The target is an EfeO-type cupredoxin-like domain-containing protein from Ammoniphilus oxalaticus.

Target sequence: MEAAQPKIIVMSEQGFIPQQMAFKKGAQVELIVHNQGKLARRFVIPGFAVTSPFLMEGEMASIRFIPNQTGSFPIQGATSHTAEDPLIGSFVITE

Starting nanobody, numbered sequentially along the chain: DVQLVESGGGLVQPGGSLRLSCAASESIAGIEFMAWYRQGPGEQRELVAVILISGNTAYADSVKGRFTISRDNAKNMVYLLMSNLRPEDTAVYYCNRGGGGPWGQGTQVTVSS

A model of the two together, with the target as the first chain:
Amino acid sequence: MEAAQPKIIVMSEQGFIPQQMAFKKGAQVELIVHNQGKLARRFVIPGFAVTSPFLMEGEMASIRFIPNQTGSFPIQGATSHTAEDPLIGSFVITE
Amino acid sequence: DVQLVESGGGLVQPGGSLRLSCAASESIAGIEFMAWYRQGPGEQRELVAVILISGNTAYADSVKGRFTISRDNAKNMVYLLMSNLRPEDTAVYYCNRGGGGPWGQGTQVTVSS
């Protein structure tokens, strides 16, 4: 049994693909975050204090965390400037 | 930079199988990500599968359950086993190390009845 098969999430200027993902509380999540956009972006899940490195165009990173709360949590693809809106998506954590 | 040469493409019928190969010019044992991408006619190149240095794999939803990425570090090879092929899998397939580096020429896969 593969306990922690990674999932792919892609960032571009058009948003996240997929825009929503679901996971179970207490199960380790591994994400492969891939930036296909022109702007450097950081993948962020504020509700779990998860932050990727800045990813330049074409770069990817592996991120692991264990969600410890149920609910719907925003995810963001943030640039280095607060004047530009981050990409917005969501993770849903169930029991 | 590692030079990557793709091969194994061809014409197959829907439902068929192919194995793509990616020969690397240097050791891939220390490379964190090895990946396959594809680009269909008039489309942006999309990530299809990735294999991590740990051996863990991840797939685009469109190919999950049908494609398998693997690597052979001793032979400096990365493979993509494609099964149950569909016409929408028609594309040029590229191997890459997942960091936006140089692209090879790719290998054409055409799925047509």

All structures and binding changes described here are computed predictions, not experimental observations.

## Mutant 1: G98L

G98, in the nanobody's CDR3, only grazes target G58, E59 and M60. With leucine there, predicted affinity falls sharply against the starting design, which is the first reference. The mutant cannot be placed reliably on the target, perhaps because the loop has no room for a side chain here or needs glycine's flexibility.

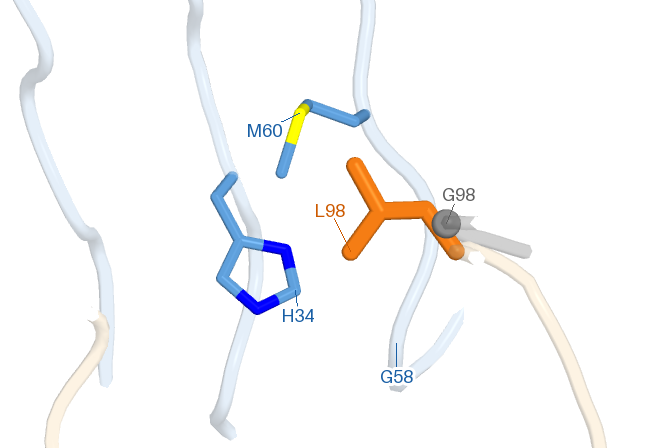
G98L near target H34, G58 and M60, with the old side chain in gray, the new one in orange and target residues in blue. Dashes in these pictures mark polar contacts in a single prediction; some don't hold up in repeat predictions, and the text doesn't count them.

## Mutant 2: N56Y

In CDR2, N56 rests against target P6 and hydrogen bonds to target E30. Tyrosine is predicted to impair binding severely, and no dependable binding mode emerges. An aromatic ring may be too bulky for a site that holds a compact amide.

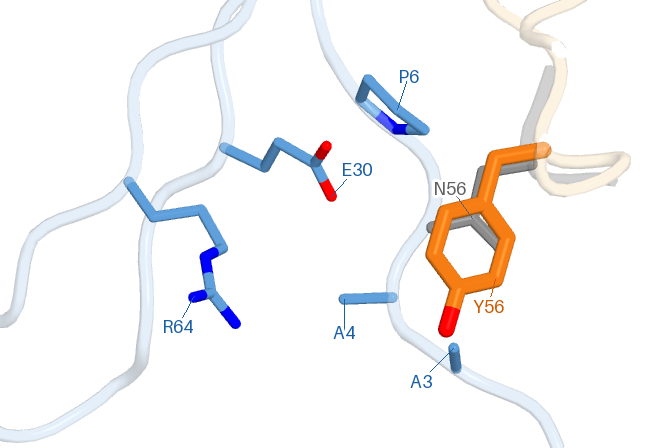
N56Y with target A3, A4, P6, E30 and R64.

## Mutant 3: A58L

The methyl group of A58, also in CDR2, sits against target P6 and I8. The leucine mutant ranks far lower, and its position on the target is uncertain. Leucine suits these nonpolar neighbors chemically, so the likely problem is its size.

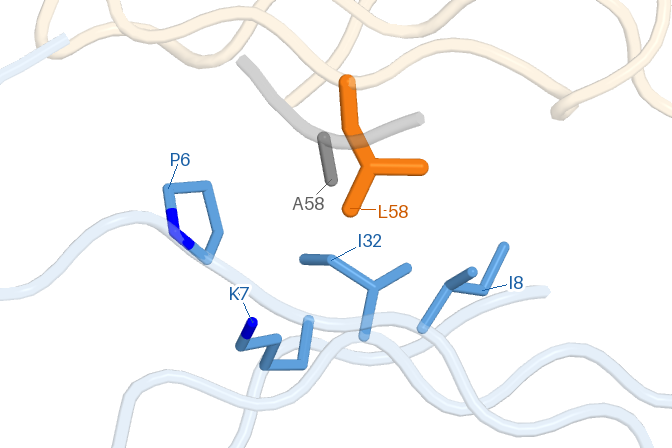
A58L beside target P6, K7, I8 and I32.

## Mutant 4: G100N

G100 in CDR3 makes only glancing contact with target G58. Asparagine leaves predicted affinity about the same, and the reference is unchanged. The new residue brushes target G58 and E59, which suggests that a neutral amide fits here but finds little to hold.

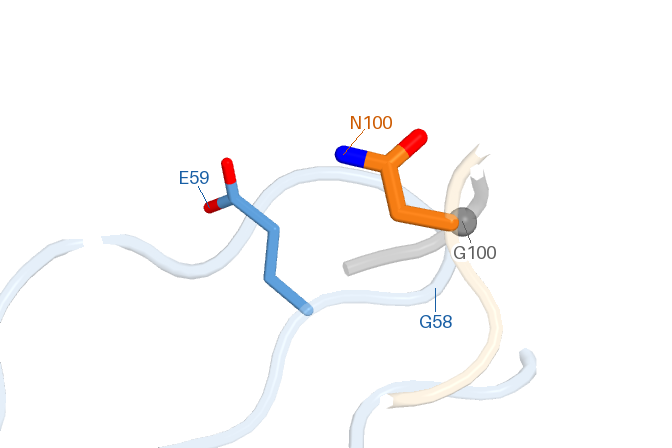
G100N next to target G58 and E59.

## Mutant 5: G98Y

Tyrosine replaces the CDR3 glycine that skims target G58, E59 and M60. This is predicted to diminish binding greatly and yields no trustworthy complex. Aliphatic and aromatic replacements fare alike, pointing to a shortage of space or a backbone shape that depends on glycine.

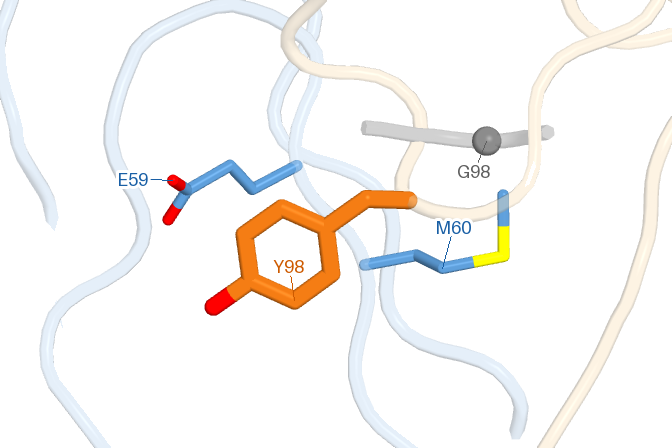
G98Y with target E59 and M60.

## Mutant 6: A58P

Proline takes the place of the nanobody alanine that touches target P6 and I8. Predicted affinity falls steeply, and the docking is unreliable. Proline adds a little bulk, removes a backbone NH and restricts the chain, any of which could disturb a snug contact.

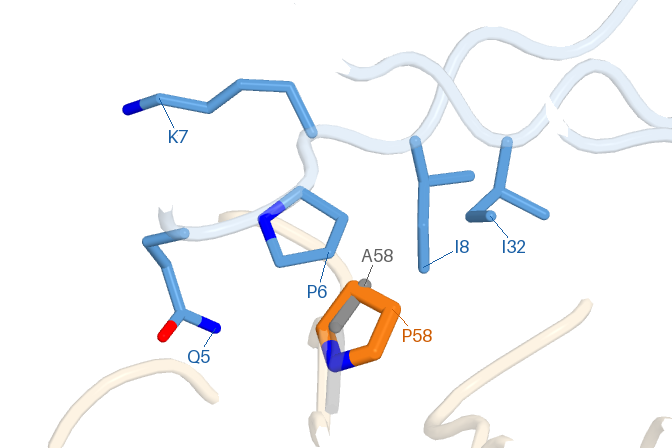
A58P among target Q5, P6, K7, I8 and I32.

## Mutant 7: G100D

This mutation puts an acid at nanobody G100, which lies lightly against target G58. The mutant ranks far below the reference and has no well-defined placement. Since the similarly sized asparagine is tolerated, charge is the probable cause: target G58 is flanked by E57 and E59, which could repel an aspartate.

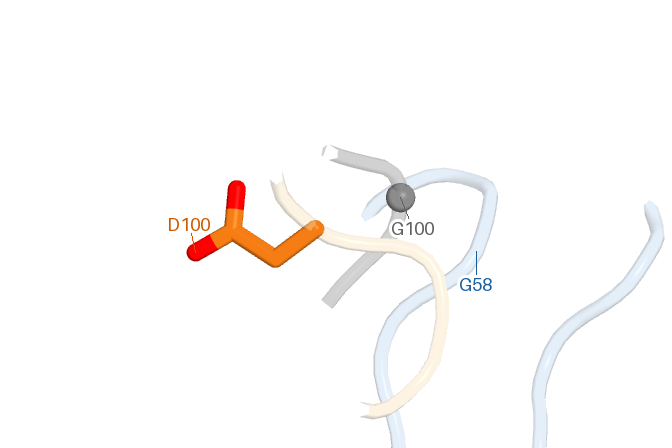
G100D laid onto the earlier design's pose, with target G58.

## Mutant 8: F33Y

F33 in CDR1 lies across target I32, M60, A61 and S62. Adding a hydroxyl to its ring is predicted to impair binding.

Y33 keeps the contacts with target M60, A61 and S62 and hydrogen bonds to the S62 backbone, but leaves I32. Nanobody Y37 trades its hydrogen bond to target H34 for one to the backbone of target G58, and nanobody V50 loses target I8. The hydroxyl seems to shift the interface, costing more in nonpolar packing than its hydrogen bond returns.

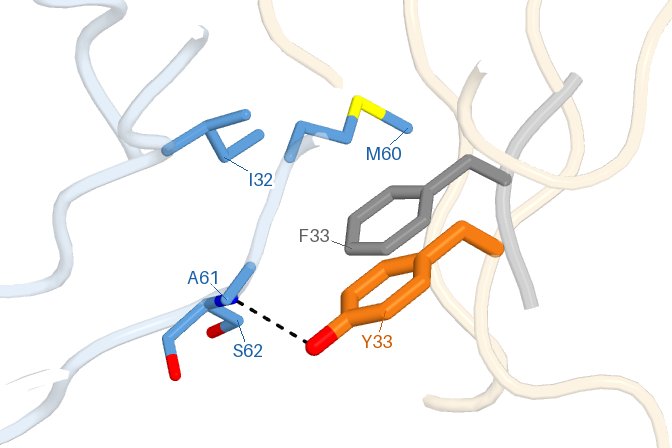
F33Y against target I32, M60, A61 and S62.

## Mutant 9: L52F

L52 in CDR2 leans on target I32. With phenylalanine, predicted affinity falls a long way and the nanobody finds no convincing orientation. A broad, rigid ring may not fit where the leucine does.

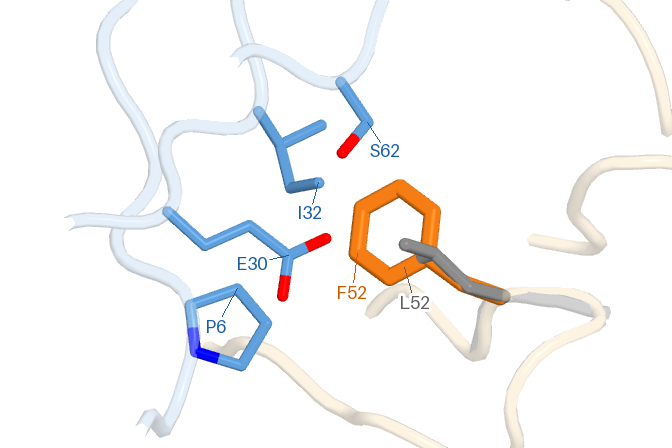
L52F laid onto the earlier design's pose, with target P6, E30, I32 and S62.

## Mutant 10: F33L

Leucine replaces the CDR1 ring that covers target I32, M60, A61 and S62. The result is a much lower rank and an uncertain binding mode. Being nonpolar is apparently not enough, as a smaller, branched side chain probably cannot cover the same stretch of strand surface.

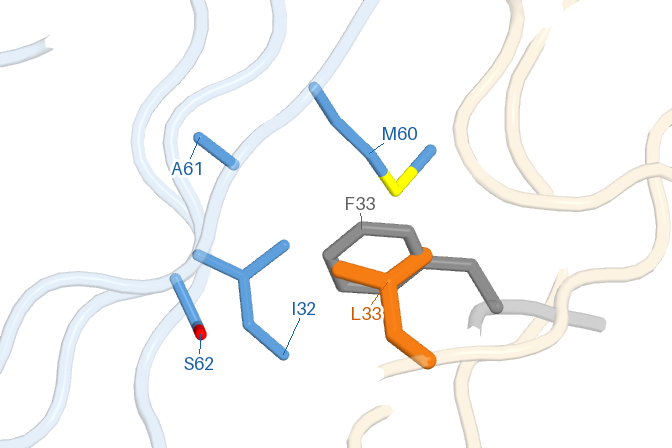
F33L with target I32, M60, A61 and S62.

## Mutant 11: L52K

Nanobody L52, whose contact is with target I32, becomes lysine. The mutation is predicted to improve binding, and this mutant becomes the reference.

K52 still touches target I32, and adds a salt bridge with target E30 and a hydrogen bond to target S62. Its slim, flexible chain probably stands in for leucine while carrying the amine out to polar partners. Those gains appear to outweigh the like charge of target R64 nearby.

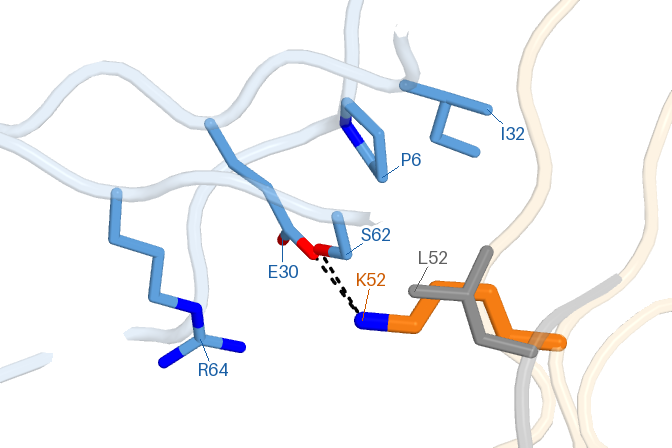
L52K among target P6, E30, I32, S62 and R64.

## Mutant 12: A58W

On the K52 background, tryptophan replaces the nanobody alanine facing target P6 and I8. It ranks far lower, with no reliable arrangement of the two proteins. As with leucine, the site probably cannot accommodate the added volume.

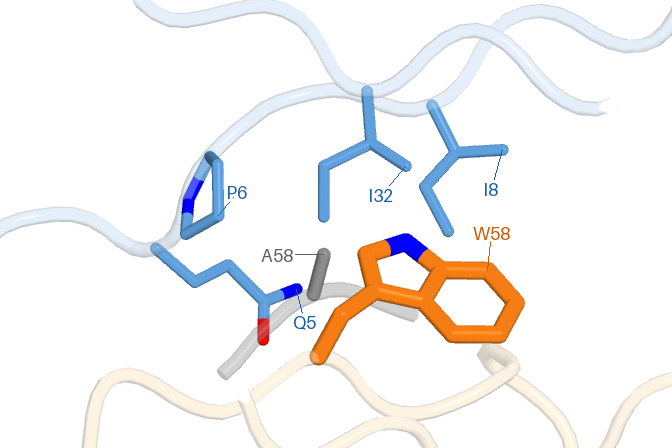
A58W beside target Q5, P6, I8 and I32.

## Mutant 13: G101R

G101 in CDR3 has no persistent contact with the target. Arginine here is predicted to boost binding, so the reference now carries both L52K and G101R.

R101 makes no lasting contact either, so the contacts do not explain the gain. A change in loop shape or a longer-range attraction to target E57 and E59 is possible, but both are conjecture.

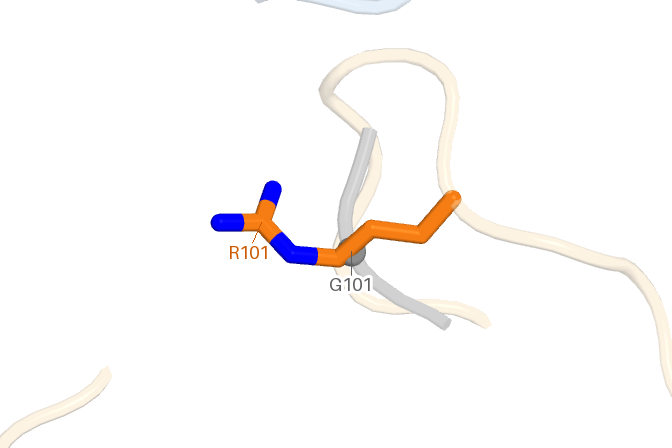
G101R, with no target residue close enough to be drawn.

## Mutant 14: N56F

In the current reference, nanobody N56 touches target P6 but no longer hydrogen bonds to E30. Phenylalanine is predicted to diminish binding markedly.

F56 lies against target P6 and E30, and nanobody K52 gains packing against target S62, so added contact is no guarantee of a better design. The ring may crowd the E30 carboxylate without offering it a partner. Together with the tyrosine result, this suggests that the site disfavors aromatic bulk.

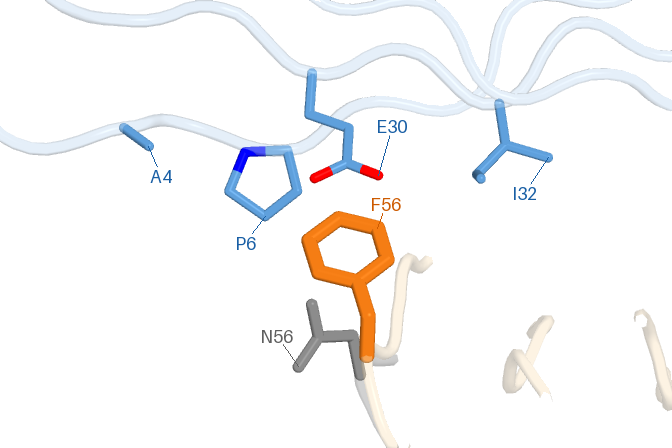
N56F with target A4, P6, E30 and I32.

## Mutant 15: K52L

This mutation restores leucine while keeping R101. It removes the lysine that pairs with target E30, hydrogen bonds to S62 and touches I32, close to R64. Predicted affinity falls far below that of the reference.

L52 retains only target I32. Nanobody Y37 and R45 lose their hydrogen bonds to target H34 and Q36, and nanobody V50 loses target I8. New hydrogen bonds, from nanobody Y37 to the target G58 backbone and between the backbones of nanobody G98 and target M60, do not compensate. The lysine's polar contacts may help hold the wider interface in register.

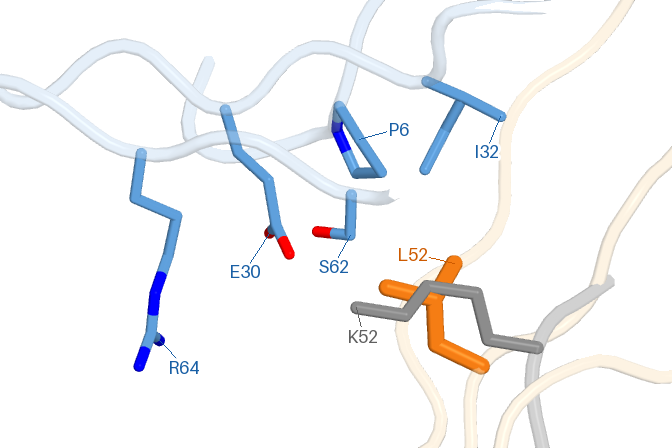
K52L among target P6, E30, I32, S62 and R64.

## Mutant 16: A35F

A35 in CDR1 just reaches target M60. Phenylalanine is predicted to impair binding heavily and leaves the complex poorly defined. A light contact need not mean spare room, and the ring may collide with the methionine or with neighboring nanobody residues.

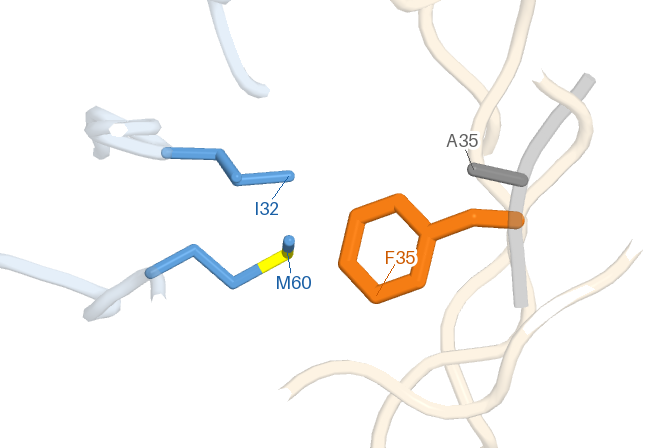
A35F near target I32 and M60.

## Mutant 17: K52F

Phenylalanine replaces the nanobody lysine that engages target E30, I32 and S62. The mutant ranks much lower and cannot be positioned with confidence. A ring cannot supply the salt bridge or hydrogen bond, and its equally poor showing in place of leucine suggests an awkward shape as well.

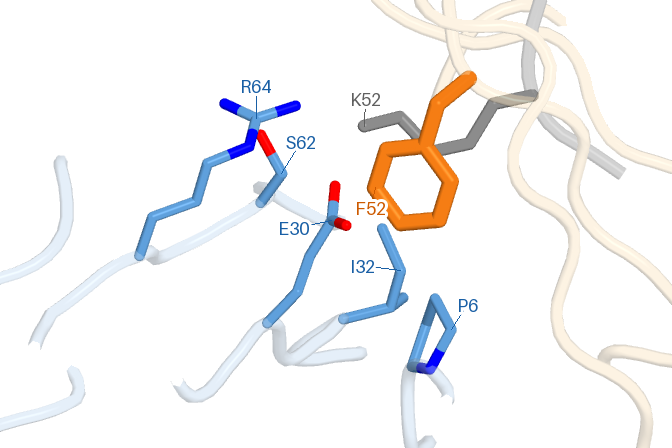
K52F with target P6, E30, I32, S62 and R64.

## Mutant 18: F33D

In the reference, nanobody F33 covers target I32, M60 and A61. With aspartate, predicted affinity falls substantially.

D33 touches only target M60 and hydrogen bonds to target S62. Nanobody E32 gains a salt bridge with target R64 but also approaches the like-charged target E30. Nanobody K52 moves from target I32 to P6, while the Y37 hydrogen bond to target H34 and the V50 contact with target I8 disappear. A small acid probably leaves the nonpolar patch uncovered, and the new polar contacts do not make up for it.

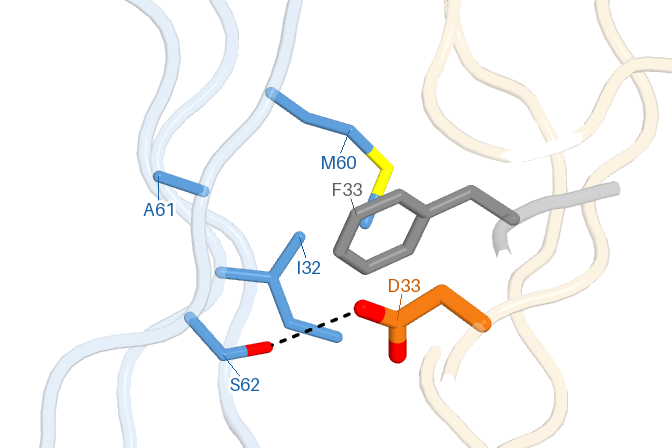
F33D against target I32, M60, A61 and S62.

## Mutant 19: A58I

Isoleucine replaces the nanobody alanine set against target P6 and I8. It is predicted to diminish binding severely, and no credible binding mode results. Every replacement tried here is larger than alanine and fares similarly, consistent with a close fit around the methyl group.

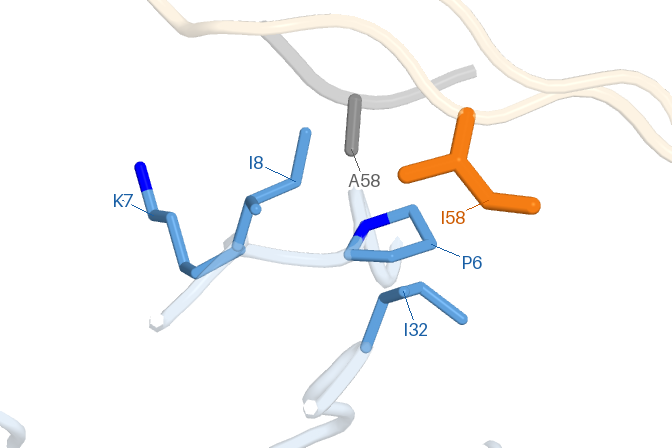
A58I beside target P6, K7, I8 and I32.

## What the target wants from a binder

The best design is mutant 13, which carries L52K and G101R. It ranks far above the start, and its predicted interface is moderately confident.

Final sequence: DVQLVESGGGLVQPGGSLRLSCAASESIAGIEFMAWYRQGPGEQRELVAVIKISGNTAYADSVKGRFTISRDNAKNMVYLLMSNLRPEDTAVYYCNRGGGRPWGQGTQVTVSS

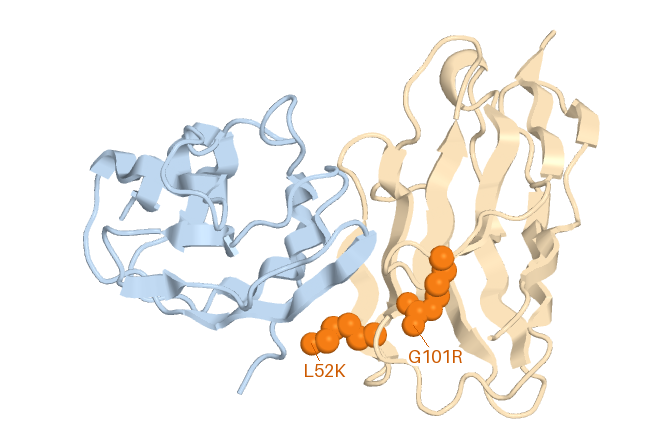
The whole final complex, with the target in pale blue, the nanobody in pale orange and the side chains that differ from the start as orange spheres.

The predictions favor close nonpolar packing on the target's strands, bordered by polar contacts. Nanobody F33 covers target I32, M60 and A61, and does better than tyrosine, leucine or aspartate. Nanobody L47 meets target I8, V10 and H34, while V50 meets target I8, I32 and M60. Nanobody Y37 hydrogen bonds to target H34, and R45 makes a backbone hydrogen bond with target Q36. These last four positions are not mutated, so their preferences remain untested, as does the effect of nanobody K64 lying near the like-charged target K7.

The clearest preference is for lysine at nanobody position 52, where one flexible side chain reaches target I32, E30 and S62. Nearby, the predictions favor keeping the compact N56 against target P6 and the small A58 against P6 and I8.

In CDR3, the backbones of G99 and G100 hydrogen bond to those of target G58 and E57, respectively. Glycine is favored at 98, glycine or asparagine suits 100, and arginine is favored at 101 despite having no direct partner.

The changes predicted to do harm are added bulk at nanobody positions 35, 58 and 98, proline at 58, aromatic rings at 52 and 56, and an acid at 33 or 100. Hydrogen bonds gained at the cost of the central packing are also disfavored.